The target was a DUF732 domain-containing protein from Mycolicibacterium anyangense.

Target sequence (residues cited without a prefix): MAVGLMLGFRAAPAEAVEAWECDIMMPAADRIETALNMVSPNGTPFYVAGQLRNALSPLYGLTAPTSVDLRIRSVLVAADIDNSDPYRPASPEQLATDLATARQDLAAVRADCAP

Starting antibody Fv (heavy chain H: and light chain L:, each numbered sequentially): VH: QVQLVQSGAEVKKPGSSVKVSCKASGGTFSKYPIGWVRQAPGQGLEWVGSVLPSLGATNYARKFQGRVTITADKSSNIAYMELTSLRFEDTAVYYCARGIRNFEDPELSFLLLGMGVWGQGTTVTVSS VL: QSALTQPPSASGSPGQSVTISCTGTYNNKGRSTLFSWYQQHAGKVPKLMIFEDSNRPSGVPDRFSGSKSGNTASLTVSGLQAEDEADYYCSSGDFSLNAYVFGGGTKLTVL

All structures and binding outcomes described here were predicted by computer, not measured.

The double mutation H:p.Arg101Ile + L:p.Arg56Leu was predicted to impair binding severely. In CDR-H3, H:Arg101 had formed a salt bridge with the target's Asp80, despite lying near the like-charged Arg88, whereas L:Arg56 in CDR-L2 had made no consistent contact. The variant could not be placed reliably on the target. Losing the salt bridge was a plausible cause, but the two mutations were not separated. The starting antibody remained the working design.

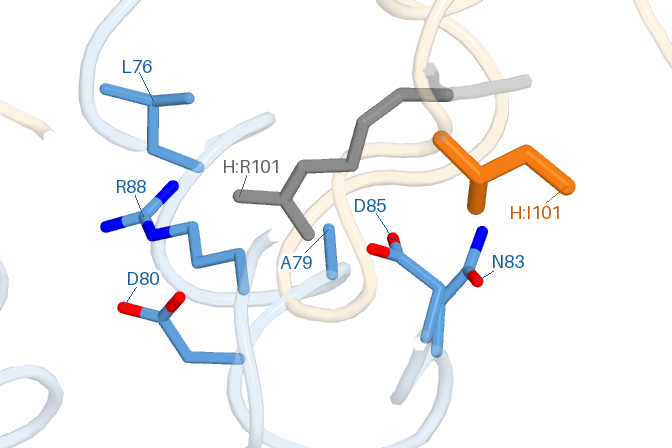
H:p.Arg101Ile overlaid on the earlier pose near Asp80, Asp85 and Arg88, with the old side chain gray, the new one orange and target residues blue. These views use one predicted model apiece and draw its polar contacts as dashes; the description keeps to bonds found in a majority of the models.

L:p.Phe95Leu came out behind in the prediction and was dropped. The phenylalanine in CDR-L3 had rested against Val68 and Arg71, while the smaller leucine reached only Val68. H:Asp105 gained contact with Tyr60, but H:Arg101 lost its bridge to Asp80, and H:Phe103 left Val75 and Leu76. In this pose, the ring may have helped to seat the neighboring heavy-chain loop.

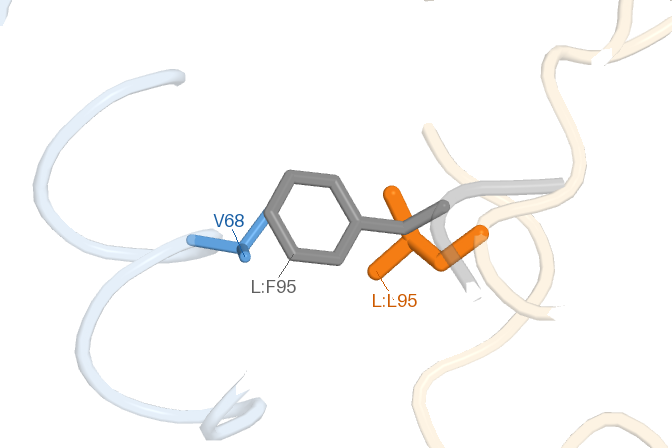
L:p.Phe95Leu beside Val68, with the old binder overlaid on the new pose.

L:p.Asn98Lys was expected to enhance affinity, and it entered the working design. Neither residue at this CDR-L3 position touched the target consistently, so direct contacts did not explain the gain. The antibody did shift: H:Arg101 exchanged Asp80 for Asp85 as its salt-bridge partner, H:Pro106 met Tyr60, and H:Leu108 met Ile72. Meanwhile, H:Phe103 parted from Leu76 and L:Tyr26 from Pro65.

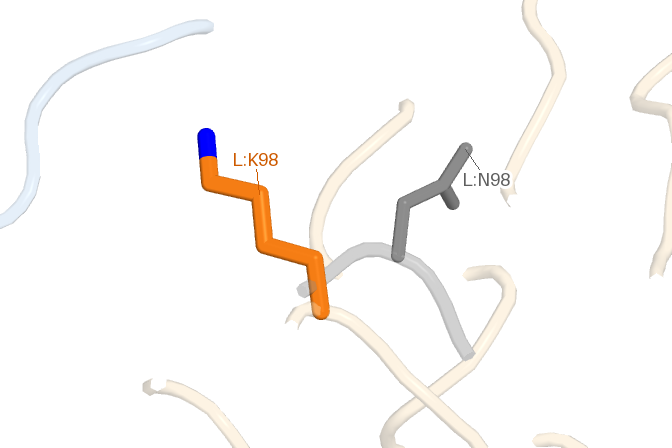
L:p.Asn98Lys, with no target residue near enough to be drawn.

The CDR-H3 pair H:p.Gly99Asn + H:p.Glu107Ile was predicted to be beneficial, and both mutations were carried forward. H:99 had no lasting target contact before or after. H:Glu107 had lain against Gly61, hydrogen-bonded to its backbone and formed a salt bridge with Arg71. Isoleucine gave up the polar interactions and settled against Gly61 and Thr63.

The pose moved again, bringing H:Glu104 onto Tyr60 and H:Leu112 onto Ile72. L:Arg31 left Thr63, Pro65 and Val68 and paired with Asp69. A nonpolar side chain may have suited this target loop, especially as H:Asp105 could supply a countercharge for Arg71, but neither mutation could be credited alone.

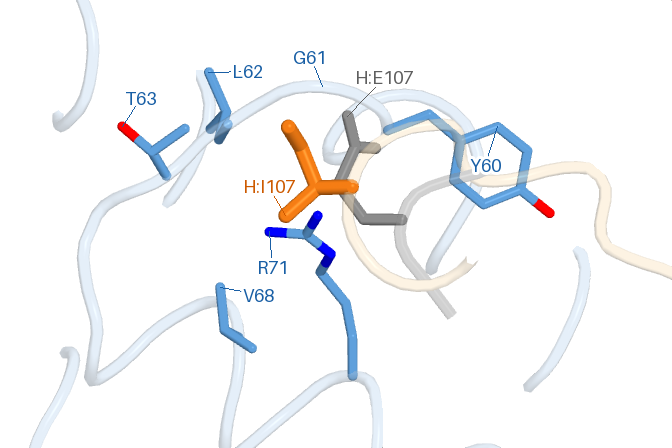
H:p.Glu107Ile among Tyr60, Gly61, Thr63 and Arg71.

With H:p.Asp105Thr, the prediction fell far behind the working design. The CDR-H3 aspartate had lain against Tyr60 and formed a salt bridge with Arg71. Threonine is uncharged and branches close to the backbone, and the variant had no dependable pose. This suggested that the carboxylate helped to anchor the loop, and the aspartate was retained.

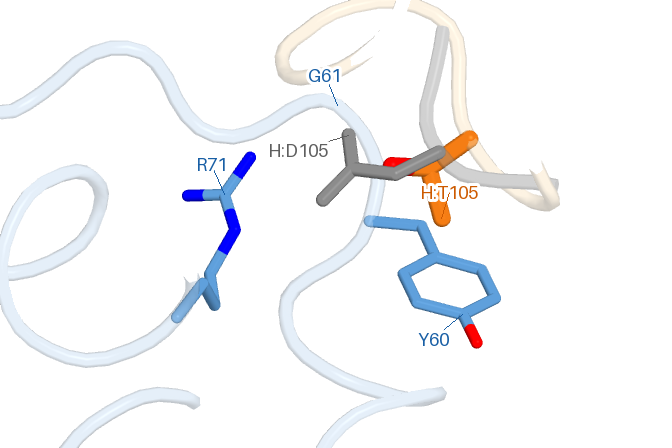
H:p.Asp105Thr overlaid on the earlier pose near Tyr60, Gly61 and Arg71.

L:p.Phe95Leu, made again on the current working design, was predicted to improve binding and was adopted. By now the phenylalanine lay against Pro65, Val68 and Asp69. Leucine kept the nonpolar partners, Pro65 and Val68, and released Asp69, while L:Thr33 lost touch with Ile72.

No new contact accounted for the gain, although a compact aliphatic group may have fitted the shifted pose better. Unlike before, the substitution cost no contact with Arg71 and none made by CDR-H3. The same mutation could thus have opposite predicted effects in different backgrounds.

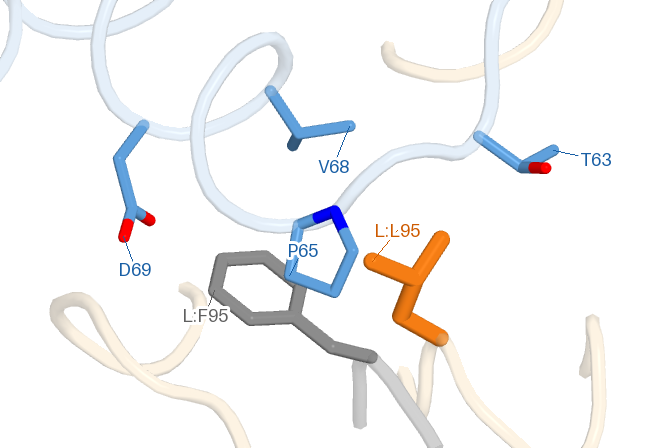
L:p.Phe95Leu near Pro65, Val68 and Asp69.

L:p.Arg31Asn was expected to reduce affinity and was set aside. In the working design, this CDR-L1 arginine now formed a salt bridge with the target's own Asp105, a helix residue distinct from H:Asp105. The shorter, neutral asparagine only grazed Asp69. Reaching the acidic residues on this surface probably called for a long, positively charged side chain.

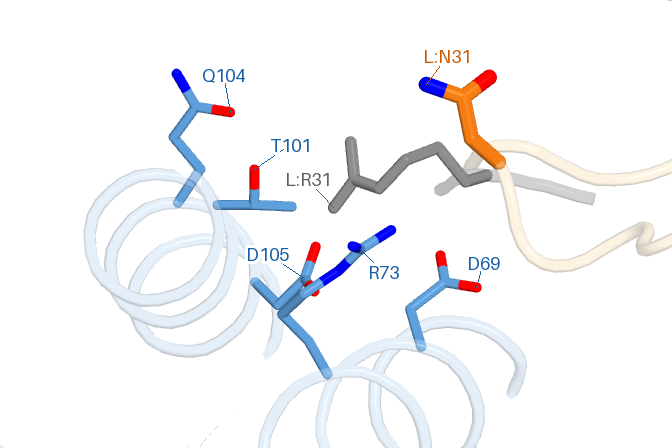
L:p.Arg31Asn with the target's Asp69, Arg73 and Asp105.

H:p.Asp105Asn was predicted to be strongly deleterious. At this stage the aspartate touched Tyr60, hydrogen-bonded to the Gly61 backbone and paired with Arg71. Asparagine has nearly the same size and shape but no charge, and no reliable complex emerged. Shape alone therefore appeared insufficient, and the working design was unchanged.

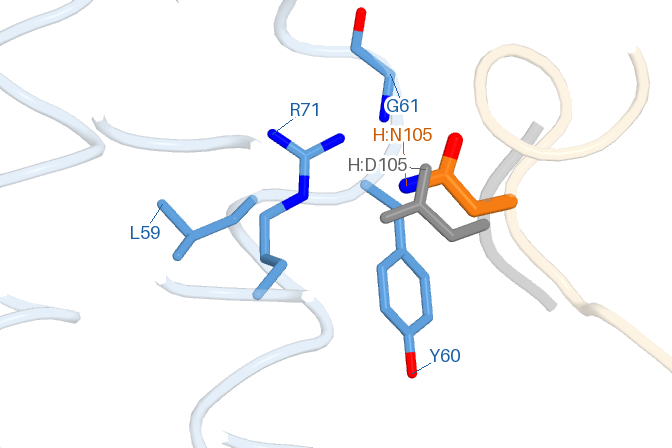
H:p.Asp105Asn overlaid on the earlier pose beside Tyr60, Gly61 and Arg71.

H:p.Asp105Glu also came out far behind in the prediction and was rejected. Glutamate preserved the bridge to Arg71 but lost the Tyr60 contact and the hydrogen bond to Gly61. As the antibody shifted, H:Glu104 left Tyr60, L:Asn55 left Tyr87, and H:Arg101 approached the like-charged Arg88. L:Thr33 and L:Leu34 gained contact with Ile72.

Together, the substitutions at H:105 implied that both charge and length mattered. An extra methylene apparently kept the carboxylate from engaging Arg71 and the Gly61 backbone at once.

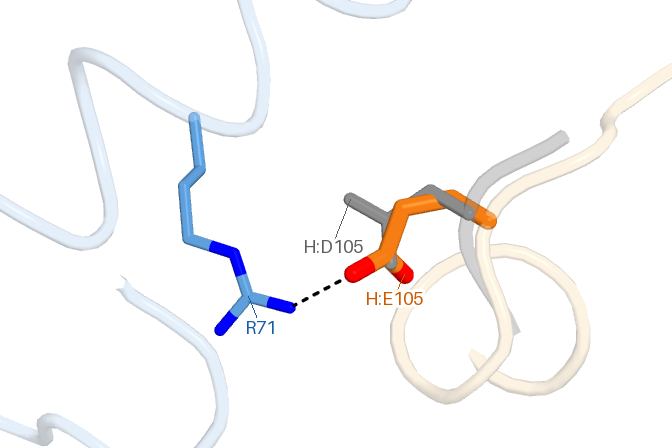
H:p.Asp105Glu and Arg71, with the old binder overlaid on the new pose.

The combination H:p.Ile100Val + L:p.Asn55Val was expected to reduce affinity. Both original residues, in CDR-H3 and CDR-L2 respectively, had touched Tyr87, and both valines still did. L:Val55 also reached Arg88, and H:Leu108 gained contact with Arg71. These added contacts did not explain the decline, which could not be assigned to either mutation. Neither was kept.

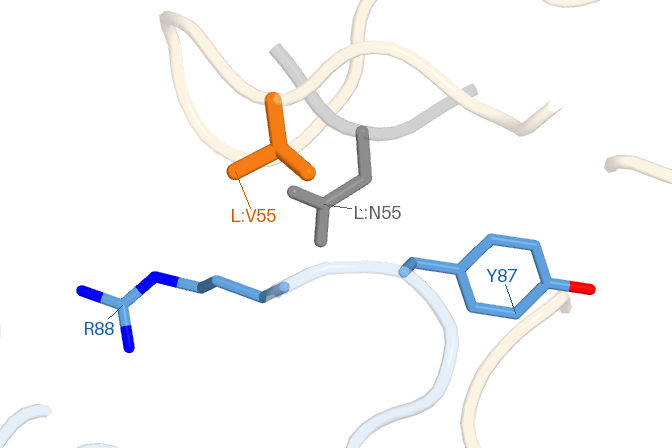
L:p.Asn55Val next to Tyr87 and Arg88.

H:p.Glu104Gly + H:p.Asp105Glu was predicted to impair binding greatly and was discarded. Glycine, lacking a side chain, barely reached Tyr60, where H:Glu104 had rested. H:Glu105 held both Tyr60 and Arg71 this time, but again lacked the hydrogen bond to Gly61.

In the altered pose, H:Pro106 lost Tyr60, H:Ile107 lost Thr63 and L:Asn55 lost Tyr87. New contacts formed along the target helix, between H:Phe103 and Val75, H:Leu108 and Arg71, and L:Leu34 and Ile72. Whatever flexibility glycine added did not rescue the longer acid. Because H:p.Asp105Glu alone had already fared so poorly, the cost of the glycine itself remained unclear.

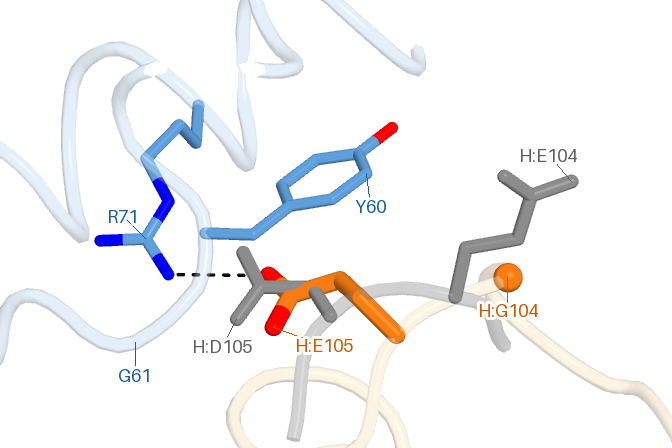
H:p.Glu104Gly + H:p.Asp105Glu near Tyr60, Gly61 and Arg71.

H:p.Ile100Glu was predicted to be roughly neutral, so the working design kept its isoleucine. Like isoleucine, glutamate lay against Tyr87, and it added a hydrogen bond to that residue. The cost of drawing a charged group partly out of water may have offset the new bond. This position evidently did not require a strictly hydrophobic side chain.

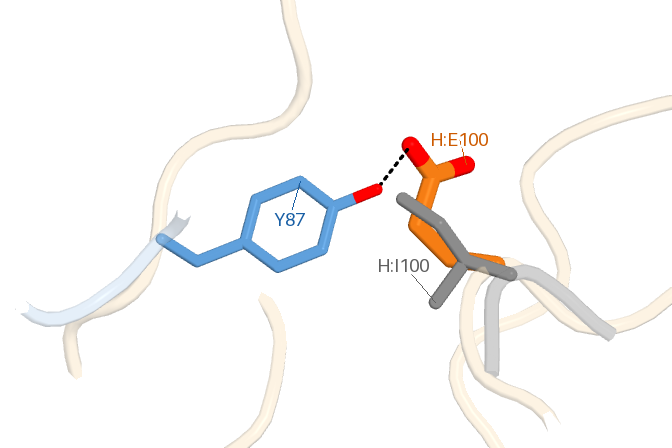
H:p.Ile100Glu beside Tyr87.

For H:p.Arg101Tyr, the expected reduction in affinity was large, and the arginine stayed. Its salt bridge with Asp85 gave way to contact between the tyrosine and Leu76. The antibody moved, with L:Phe51 passing from Tyr87 to Arg88, L:Asn55 leaving Tyr87, and H:Leu108 meeting Arg71. L:Glu52 escaped its unfavorable proximity to Asp85 and touched Leu76, but these changes did not compensate. As with the earlier variant carrying isoleucine at H:101, the result suggested that hydrophobic bulk could not replace the positive charge.

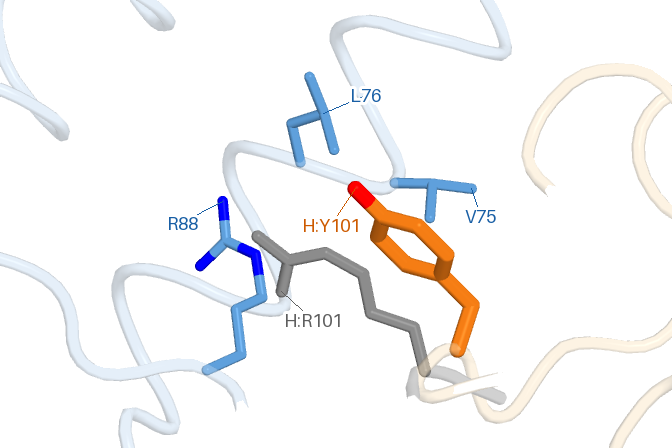
H:p.Arg101Tyr near Val75, Leu76 and Arg88, with the old binder overlaid on the new pose.

H:p.Ile100Ser + H:p.Leu112Pro came out far behind in the prediction and was not retained. These CDR-H3 residues had touched Tyr87 and Ile72 respectively, and the variant yielded no trustworthy pose. Serine offered little surface to the tyrosine ring, while proline removed leucine's reach and could have distorted the loop backbone. Either or both might have been responsible.

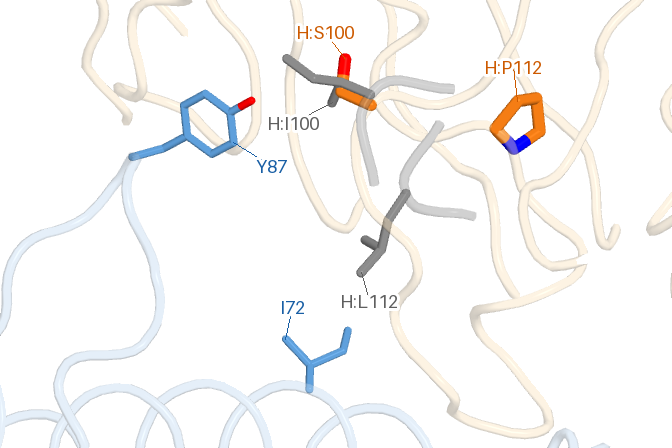
H:p.Ile100Ser + H:p.Leu112Pro overlaid on the earlier pose near Tyr87 and Ile72.

H:p.Ile100Trp + H:p.Leu108Phe was predicted to be highly deleterious and was likewise dropped. Tryptophan lost the Tyr87 contact that isoleucine had made and found no stable alternative. Phenylalanine kept leucine's contact with Ile72 and extended to Arg71. The pose shifted, bringing L:Leu34 onto Ile72 but separating H:Ile107 from Gly61 and L:Asn55 from Tyr87. The larger rings may have crowded CDR-H3, although their individual effects were unresolved.

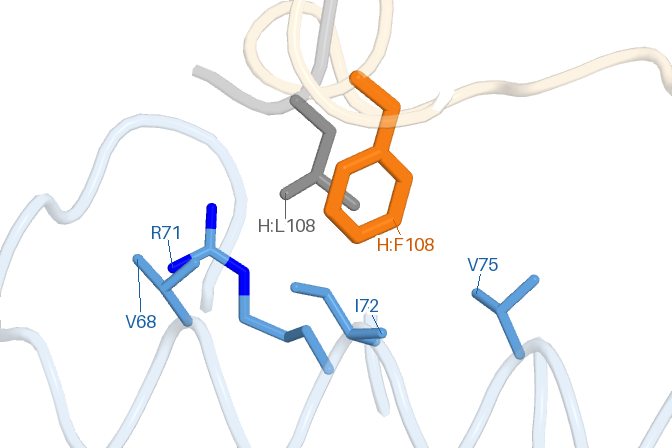
H:p.Leu108Phe among Val68, Arg71, Ile72 and Val75.

The best design overall carried H:p.Gly99Asn + H:p.Glu107Ile + L:p.Asn98Lys + L:p.Phe95Leu. It came out far ahead of the starting antibody in the prediction, with a confidently modelled interface.

Final sequence: VH: QVQLVQSGAEVKKPGSSVKVSCKASGGTFSKYPIGWVRQAPGQGLEWVGSVLPSLGATNYARKFQGRVTITADKSSNIAYMELTSLRFEDTAVYYCARNIRNFEDPILSFLLLGMGVWGQGTTVTVSS VL: QSALTQPPSASGSPGQSVTISCTGTYNNKGRSTLFSWYQQHAGKVPKLMIFEDSNRPSGVPDRFSGSKSGNTASLTVSGLQAEDEADYYCSSGDLSLKAYVFGGGTKLTVL

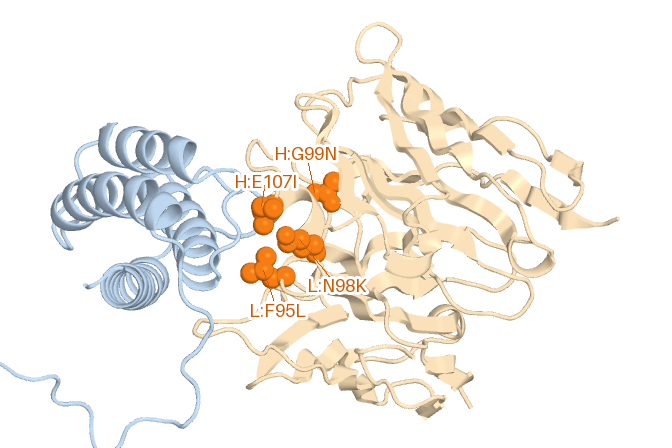
The final complex, with the target pale blue, the antibody pale orange and side chains differing from the start shown as orange spheres.

Against this target, the predictions favored a CDR-H3 held by precisely placed charges. The clearest preference was for aspartate at H:105, short and acidic enough to engage Arg71 and the Gly61 backbone while lying against Tyr60. They also favored arginine at H:101, opposite Asp85, and at L:31, opposite the target's Asp105.

Around these anchors, the best prediction used moderately sized nonpolar side chains: H:Pro106 and H:Ile107 on the loop from Tyr60 to Thr63, H:Leu108 and H:Leu112 on Ile72, and, in the final pose, L:Leu95 on Pro65 and Val68. H:Glu104 added cover for Tyr60. Tyr87 was held by L:Phe51, L:Asn55 and H:100, where isoleucine and glutamate served about equally. The favored background also included L:Lys98 and H:Asn99, neither in steady contact with the target.

The predictions argued against neutralizing the charged anchors or lengthening H:105. Less conclusively, because the mutations came in pairs, they disfavored serine at H:100 with proline at H:112, large aromatics at H:100 and H:108, and valines at H:100 and L:55. Extra contacts along the Arg71 helix did not make up for a loosened hold on the Tyr60 loop or on Tyr87.